# Side-chain swaps in a nanobody against dihydroneopterin aldolase

The target is dihydroneopterin aldolase from Staphylococcus aureus.

Target sequence: MQDTIFLKGMRFYGYHGALSAENEIGQIFKVDVTLKVDLSEAGRTDNVIDTVHYGEVFEEVKSIMEGKAVNLLEHLAERIANRINSQYNRVMETKVRITKENPPIPGHYDGVGIEIVRENK

Starting nanobody, numbered sequentially along the chain: EVQLLESGGGLVQPGGSLRLSCAASGFTVGSYGLSWVRQAPGKGPEWVSGILKDSNKAYYADSVKGRFTISRDNSKNTLYLQMNSLRAEDTAVYYCARGRRPGEKPGFIYRGQGTLVTVSS

Predicted complex (target, then binder):
Amino acid sequence: MQDTIFLKGMRFYGYHGALSAENEIGQIFKVDVTLKVDLSEAGRTDNVIDTVHYGEVFEEVKSIMEGKAVNLLEHLAERIANRINSQYNRVMETKVRITKENPPIPGHYDGVGIEIVRENK
Amino acid sequence: EVQLLESGGGLVQPGGSLRLSCAASGFTVGSYGLSWVRQAPGKGPEWVSGILKDSNKAYYADSVKGRFTISRDNSKNTLYLQMNSLRAEDTAVYYCARGRRPGEKPGFIYRGQGTLVTVSS
Repeated sequence: MQDTIFLKGMRFYGYHGALSAENEIGQIFKVDVTLKVDLSEAGRTDNVIDTVHYGEVFEEVKSIMEGKAVNLLEHLAERIANRINSQYNRVMETKVRITKENPPIPGHYDGVGIEIVRENK
Repeated sequence: EVQLLESGGGLVQPGGSLRLSCAASGFTVGSYGLSWVRQAPGKGPEWVSGILKDSNKAYYADSVKGRFTISRDNSKNTLYLQMNSLRAEDTAVYYCARGRRPGEKPGFIYRGQGTLVTVSS
């Protein structure tokens, strides 16, 4: 099955990170979420209860990203994937990508980040 | 009580300059990392610049490097953002934000109400 719902380019200002500069000045975290969901029923019925409401997914992501600061992007992504998988039975798999756009790290790059994939079992 | 009050915004033509101020109370600006964050209408937040505590080491988003300068005046307990060569895409509400330090409650983000900068011909 290839159907997905996606939320692309969600941006949050936060102080996550293990480096002191990250905790001092913060940065923008870009979050991309892709959900595997069978969309055929909602496509037939035109009924919002037959799909996953991406506005609600946004609020779940926001609550985590704007919550308590943590050290690792891996931890944030795990919490997001677990939250979505537990709250939406229709979601078969959650993919989460988190990118630091302006990390206070020497180098010339557009950003650094991680991406995880978690099946809903 | 920690408070941050932004000022200095206004209407300016492309190519013009503005200086934003962030008056702080309830803490000493030299003891914390400080940042400017902006949010254009209908868009997510964008980190603009930051300055580390105890030093004048400053960081800038690529979109503003060479045009904006962050500074602070410890005697006035005030953070500044000098904005030169302004462009239409710099139109946004600008917020100052204080970083966290060891021993503070996790999750606290202190920022003001913002000041509107409009760059329009």

Every structure and binding change here is a computed prediction, with nothing measured.

## Step 1: Lys105Asn/Pro106Asp/Ile109Leu

All three swaps are in the binder's CDR3. Lys105 has no stable partner, Pro106 rests against target Lys68, and Ile109 lies on target Tyr15.

Predicted binding is essentially unchanged, so the starting design remains the incumbent. Leu109 reaches target Tyr13 as well as Tyr15, and Asn105 makes a backbone hydrogen bond to Lys68, but Asp106 loses the proline's contact. The gains and losses may cancel.

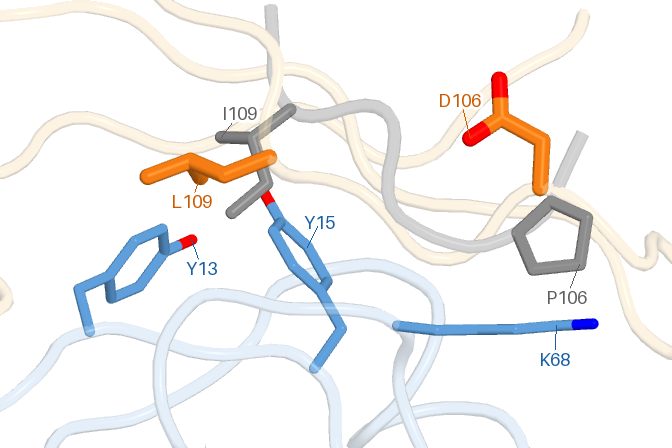
Ile109Leu and Pro106Asp, with old side chains in gray, new ones in orange, and target Tyr13, Tyr15 and Lys68 in blue. Each close-up shows one of several predicted models, with close polar atoms joined by dashes; the discussion ignores those that don't recur across predictions.

## Step 2: Gly99Arg

Gly99 in CDR3 only grazes target Tyr15, Asn23 and Glu24.

Predicted binding is improved, and this becomes the incumbent. Arg99 lies against Tyr15 and Asn23, hydrogen bonding through its backbone to Tyr15 and also to the backbone of Asn23. Binder Arg98 and Arg100 give up their bonds to those residues. The long side chain probably fills space that glycine leaves empty while supplying a polar tip.

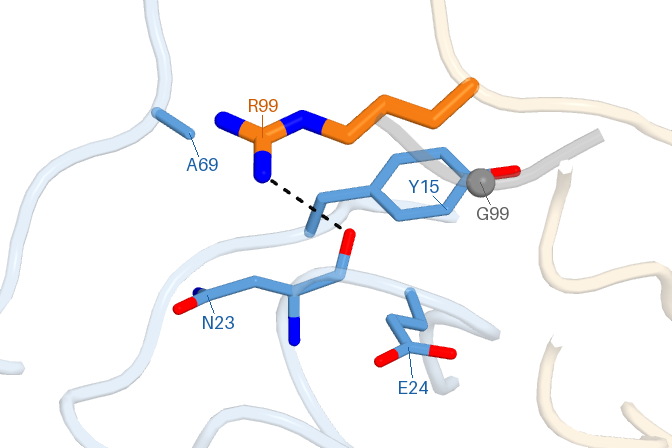
Gly99Arg beside target Tyr15, Asn23, Glu24 and Ala69.

## Step 3: Gly103Pro

Gly103, further along CDR3, makes no lasting contact with the target.

The variant probably scores below the incumbent and is dropped. Pro103 finds no partner either. Binder Ile109 loses target Tyr15, while binder Trp47 gains Tyr13, which gives no clear explanation.

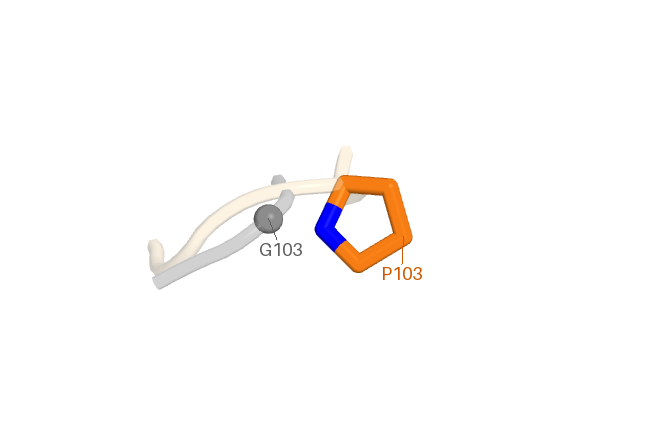
Gly103Pro, with no target residue near enough to draw.

## Step 4: Pro106Asp/Phe108Met/Ile109Ala

In the incumbent's CDR3, Pro106 and Phe108 have no consistent partners, while Ile109 sits against target Tyr13 and Tyr15.

Predicted binding is slightly improved, and all three swaps carry forward. Met108 leans on target Glu66, Ala109 keeps both tyrosines, and Asp106 skims Glu66, Gly67 and Lys68. Binder Gly107 gains a backbone-to-backbone hydrogen bond with Gly67. The loop may settle better along this stretch, though this step alone cannot apportion credit.

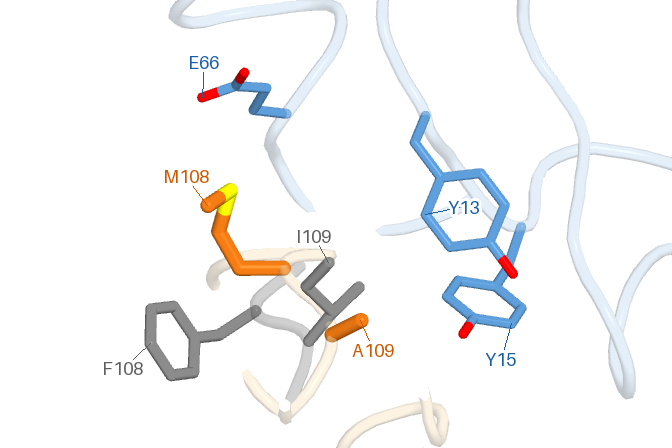
Phe108Met and Ile109Ala with target Tyr13, Tyr15 and Glu66.

## Step 5: Asp54Lys/Pro102Asp

Neither Asp54 in CDR2 nor Pro102 in CDR3 engages the target reliably.

The pair scores about level with the incumbent and is not kept. The new side chains are also unengaged. Binder Asp106 gains contacts from target Gly67 to Ala69, perhaps offset by packing lost at target Arg11, Tyr13 and Asn23.

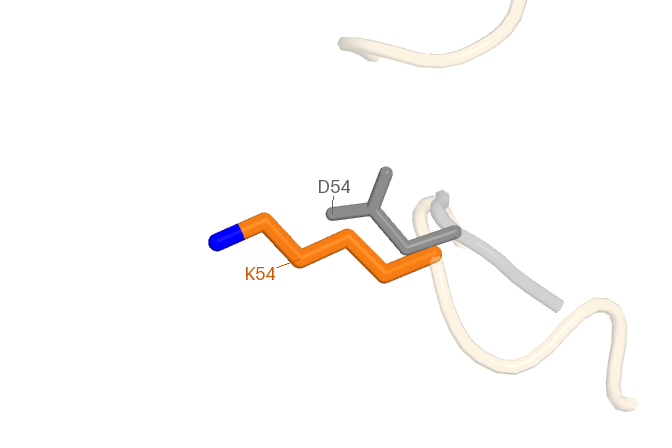
Asp54Lys, with no target residue in drawing range.

## Step 6: Ser31Asp/Met108Arg/Ala109Asp

Ser31 in CDR1 has no regular partner. In CDR3, Met108 touches target Glu66, and Ala109 touches Tyr13 and Tyr15.

Predicted binding is reduced, so the incumbent stays. Arg108 forms a salt bridge with Glu66, but Asp109 keeps only Tyr15, Asp31 adds no contact, and backbone bonds to target Arg11 and Gly67 disappear. A carboxylate is costly to strip of water, so placing one against aromatic rings is a plausible culprit, although it is not isolated here.

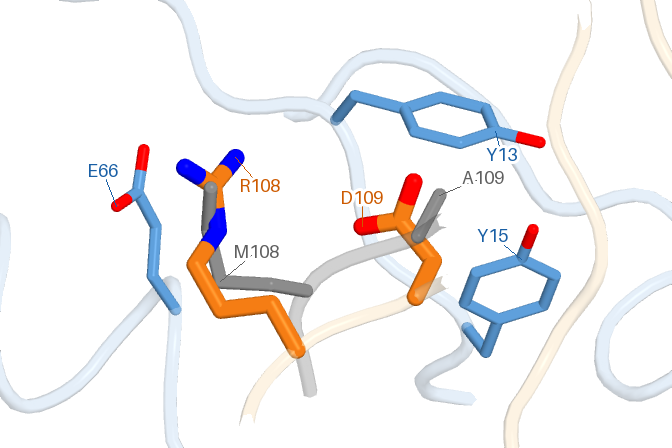
Ala109Asp and Met108Arg near target Tyr13, Tyr15 and Glu66.

## Step 7: Gly30Asn/Gly103Pro

These glycines, in CDR1 and CDR3 respectively, both lack a stable target contact.

With predicted binding about unchanged, neither swap is adopted. The replacements stay off the target. Binder Asp106 picks up target Lys68 while some packing on Arg11, Tyr13 and Asn23 goes, which looks like an even trade.

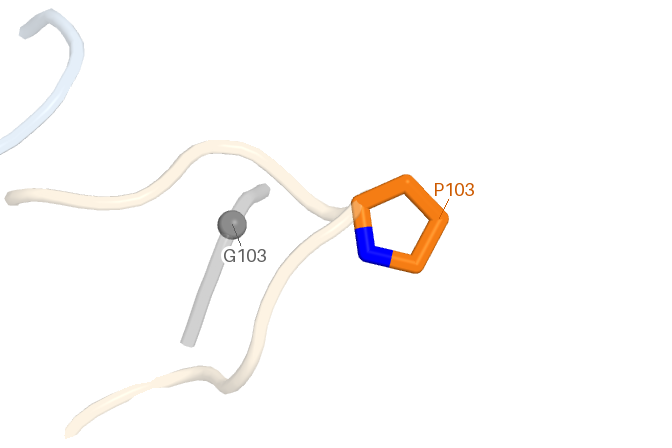
Gly103Pro, with the old binder overlaid on the new pose and no target residue nearby.

## Step 8: Arg101Glu

This swap reverses the charge of CDR3 Arg101, which has no persistent partner.

The result is roughly a tie, and the incumbent stands. Glu101 is equally unattached. Binder Trp47 trades target Tyr13 for Ile28, and the bond to target Gly67 is lost without an evident net cost.

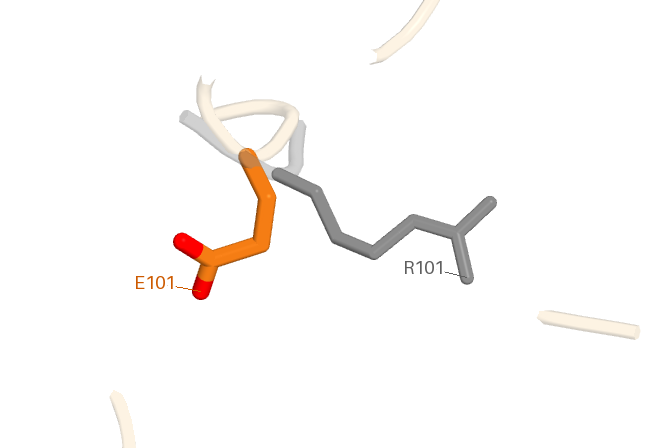
Arg101Glu, too far from the target for any of its residues to appear.

## Step 9: Asp106Pro

CDR3 Asp106, which brushes target Glu66, Gly67 and Lys68, returns to the starting proline.

The reversion scores below the incumbent, so aspartate stays. Pro106 holds no contact, and neighbouring Gly107 loses its bond to Gly67. That bond also vanishes harmlessly in step 8, so it cannot be the whole explanation. Aspartate may offer both a less constrained backbone and a charge that suits Lys68.

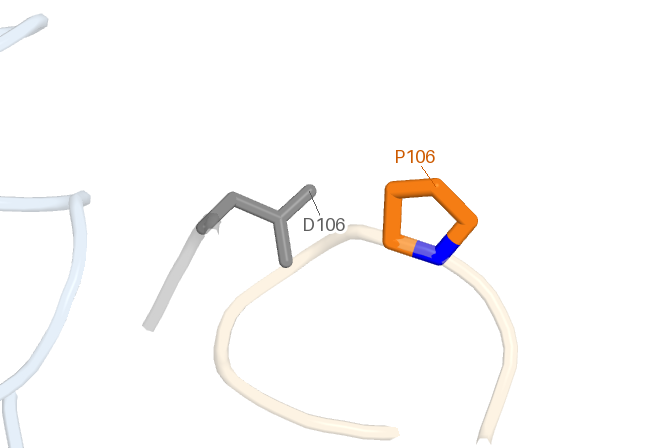
Asp106Pro, with the old binder superposed on the new pose and no target residue in range.

## Step 10: Lys105Ser

Lys105 in CDR3 shares a backbone-to-backbone hydrogen bond with target Lys68.

Predicted binding is effectively unchanged, and serine is not retained. Ser105 has no firm contact, and the bond to target Gly67 also goes. New packing elsewhere, on target Gly14, Ile25 and Ile28, may compensate.

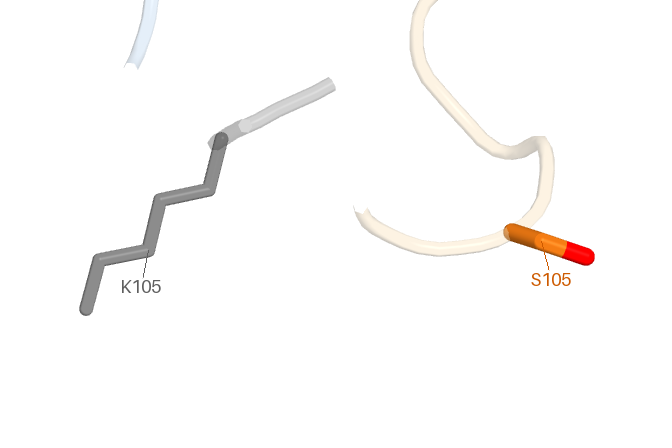
Lys105Ser, with the old binder laid over the new pose and no target residue close by.

## Step 11: Lys53Asn/Glu104Gln

Lys53 in CDR2 lies against target Glu24 and bonds to it through its backbone. Glu104 in CDR3 just reaches target Lys68.

Predicted binding is sharply reduced, and the pair is rejected. The variant cannot be placed reliably on the target, so its contacts are unknown. Losing a long, positive side chain beside Glu24 is a reasonable suspect, but Glu104Gln could contribute.

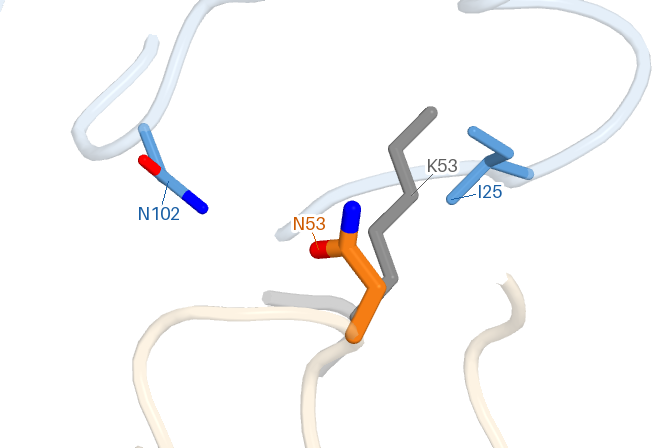
Lys53Asn, with the old binder overlaid on the new pose, near target Ile25 and Asn102.

## Step 12: Tyr59Val

Tyr59 in CDR2 covers target Ala21, Ile25 and Pro104.

This scores about even with the incumbent, which keeps its tyrosine. Val59 retains only Ile25, which binder Leu52 now touches too. A smaller hydrophobic side chain seems sufficient here.

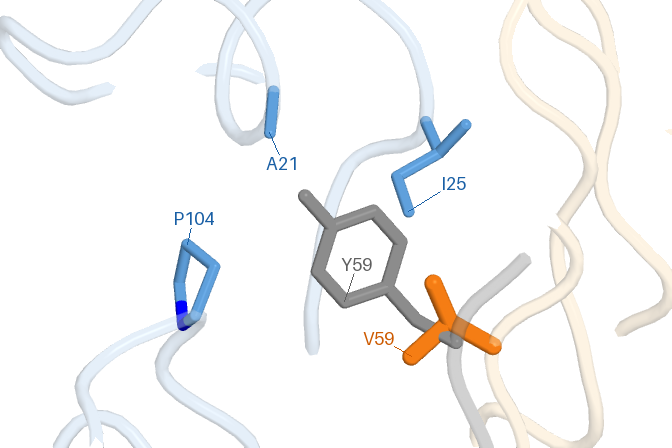
Tyr59Val with target Ala21, Ile25 and Pro104.

## Step 13: Arg101Glu/Lys105Asn

In CDR3, Arg101 has no settled partner, and Lys105 has its backbone bond to target Lys68.

Predicted binding is improved, making this the new incumbent. Glu101 stays free, Asn105 lightly touches target Glu66, Gly67 and Lys68, and binder Trp47 adds Ile28. These contacts explain little, though less positive charge near Lys68 may help. Arg101Glu is neutral alone, and Lys105Asn is part of the neutral step 1, so the credit goes to the pair.

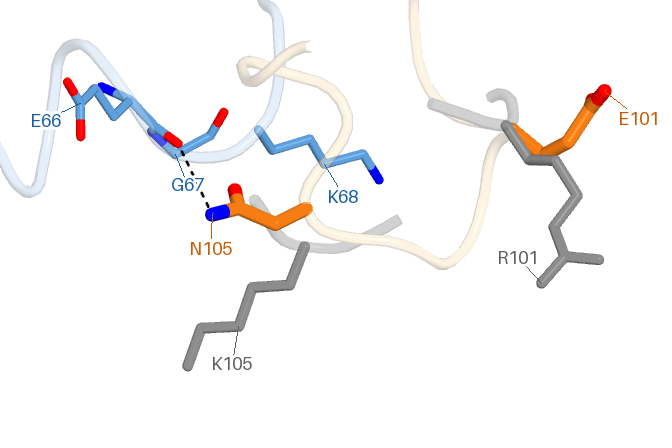
Lys105Asn and Arg101Glu with target Glu66, Gly67 and Lys68.

## Step 14: Ser31Asp/Asp54Lys

Ser31 in CDR1 and Asp54 in CDR2 have no dependable target contacts.

The variant scores below the incumbent and is set aside. Neither replacement engages the target. Elsewhere, binder Trp47 loses Ile28 and binder Ala97 loses Tyr13, while a backbone bond to target Lys68 appears. The cause is presumably indirect.

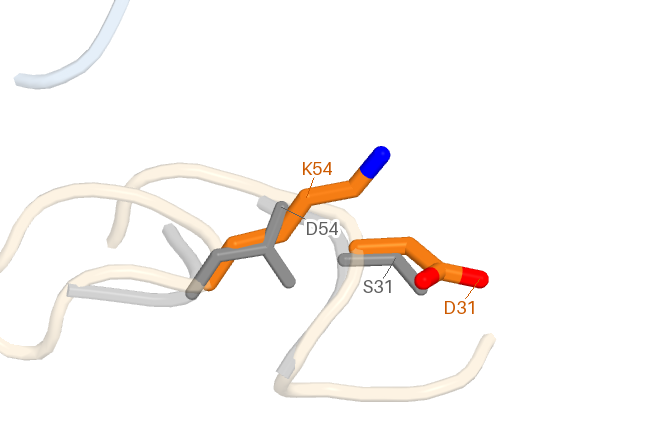
Ser31Asp and Asp54Lys, with no target residue close enough to show.

## Step 15: Asp54Lys/Gly103Pro

Asp54 in CDR2 and Gly103 in CDR3 both lie outside the stable interface.

Predicted binding is reduced, leaving the incumbent in place. The new residues gain no partners, and packing is lost at target Arg11, Ile28 and Glu66. Each swap also occurs in an earlier neutral pair, so the penalty may depend on context.

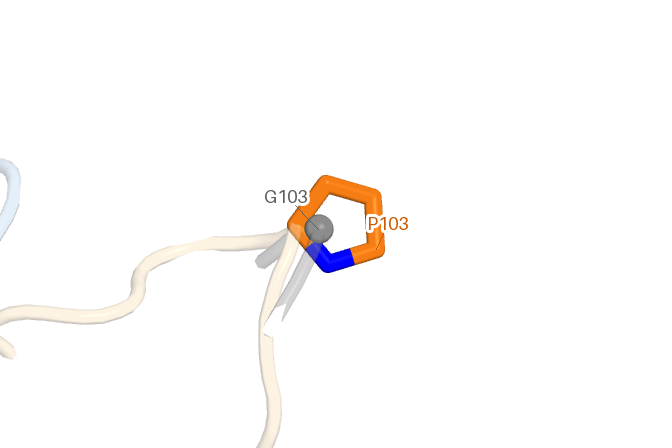
Gly103Pro, with the target beyond drawing distance.

## Step 16: Arg98Trp

Arg98, at the base of CDR3, makes only glancing contact with target Tyr15.

Tryptophan scores below arginine and is discarded. Its ring engages Tyr15 no more closely. CDR3 gains contacts with target Glu66, Lys68 and Ala69, while binder Trp47 loses Ile28. The contacts do not settle the cause, though the bulky ring may disturb the loop's base.

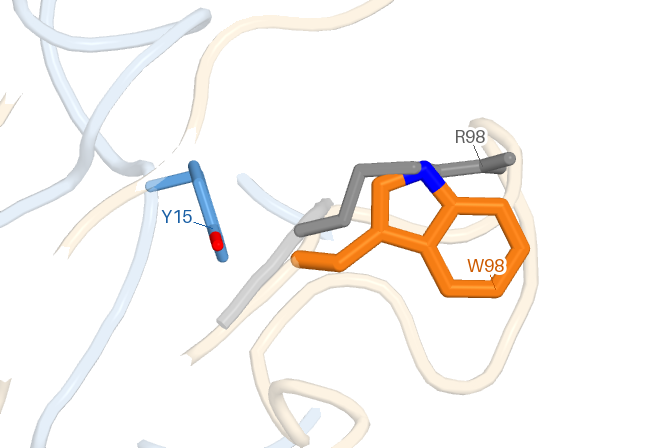
Arg98Trp beside target Tyr15.

## Step 17: Met108Arg

Met108 in CDR3 rests on target Glu66.

Predicted binding is probably reduced, so methionine remains. Arg108 lies against Glu66 without the salt bridge of step 6. Binder Pro45 again loses its backbone bond to target Arg11, and binder Trp47 leaves target Asn102. Accommodating arginine may shift the framework contacts.

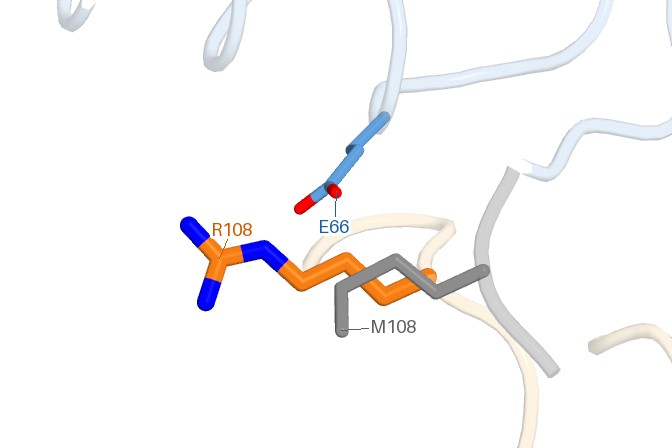
Met108Arg next to target Glu66.

## Step 18: Met108Phe

The same methionine, packed against target Glu66, reverts to the starting phenylalanine.

The variant scores below the incumbent and is not taken up. Phe108 spreads over target Tyr13, Gly14, Tyr15, Glu66 and Gly67, but binder Ser35 loses its hydrogen bond to Tyr13 and binder Ala109 loses Tyr15. The rigid ring likely crowds neighbours that flexible methionine leaves in place.

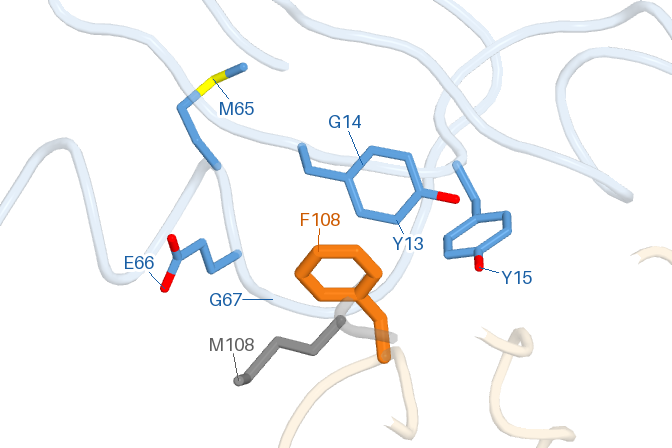
Met108Phe among target Tyr13, Gly14, Tyr15, Met65, Glu66 and Gly67.

## The final design and what the predictions favor

The best design comes from step 13 and carries Gly99Arg/Arg101Glu/Lys105Asn/Pro106Asp/Phe108Met/Ile109Ala. Its predicted binding is greatly improved over the start, and its interface is modelled with moderate confidence.

Final sequence: EVQLLESGGGLVQPGGSLRLSCAASGFTVGSYGLSWVRQAPGKGPEWVSGILKDSNKAYYADSVKGRFTISRDNSKNTLYLQMNSLRAEDTAVYYCARRREPGENDGMAYRGQGTLVTVSS

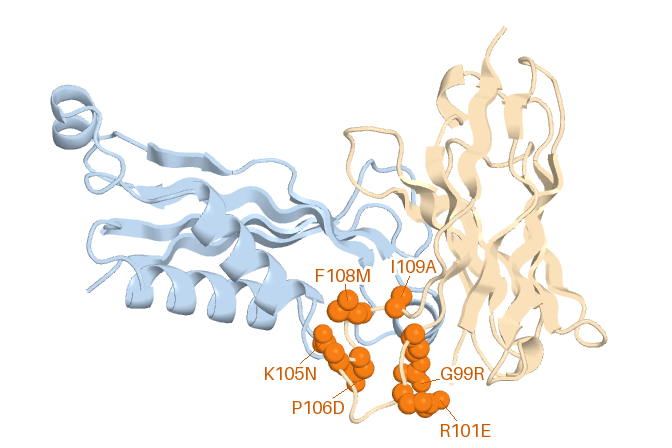
The whole final complex, with the target pale blue, the binder pale orange and side chains that differ from the start as orange spheres.

The predictions favor a binder that covers target Tyr13 and Tyr15 without crowding them. Binder Ser35, Val37, Ala97 and Ala109 supply compact side chains there, and Arg99 adds a long one reaching target Asn23. Framework Pro45 and Trp47, never varied, cover target Arg11, Ile28 and Asn102. In CDR2, Leu52 and Lys53 meet target Glu24, and the lysine is safest kept. Either tyrosine or valine serves at binder position 59, against target Ile25.

Along target Glu66 to Ala69, the predictions favor a CDR3 with aspartate over proline at 106, flexible methionine at 108, and the less positive Glu101/Asn105 pair.

They disfavor aromatic bulk at binder positions 98 and 108, probably arginine at 108, and possibly aspartate at 109. No variant containing Asp54Lys or Gly103Pro scores above its incumbent. Extra contacts at one residue appear to be worth little if they cost the rest of the interface its fit.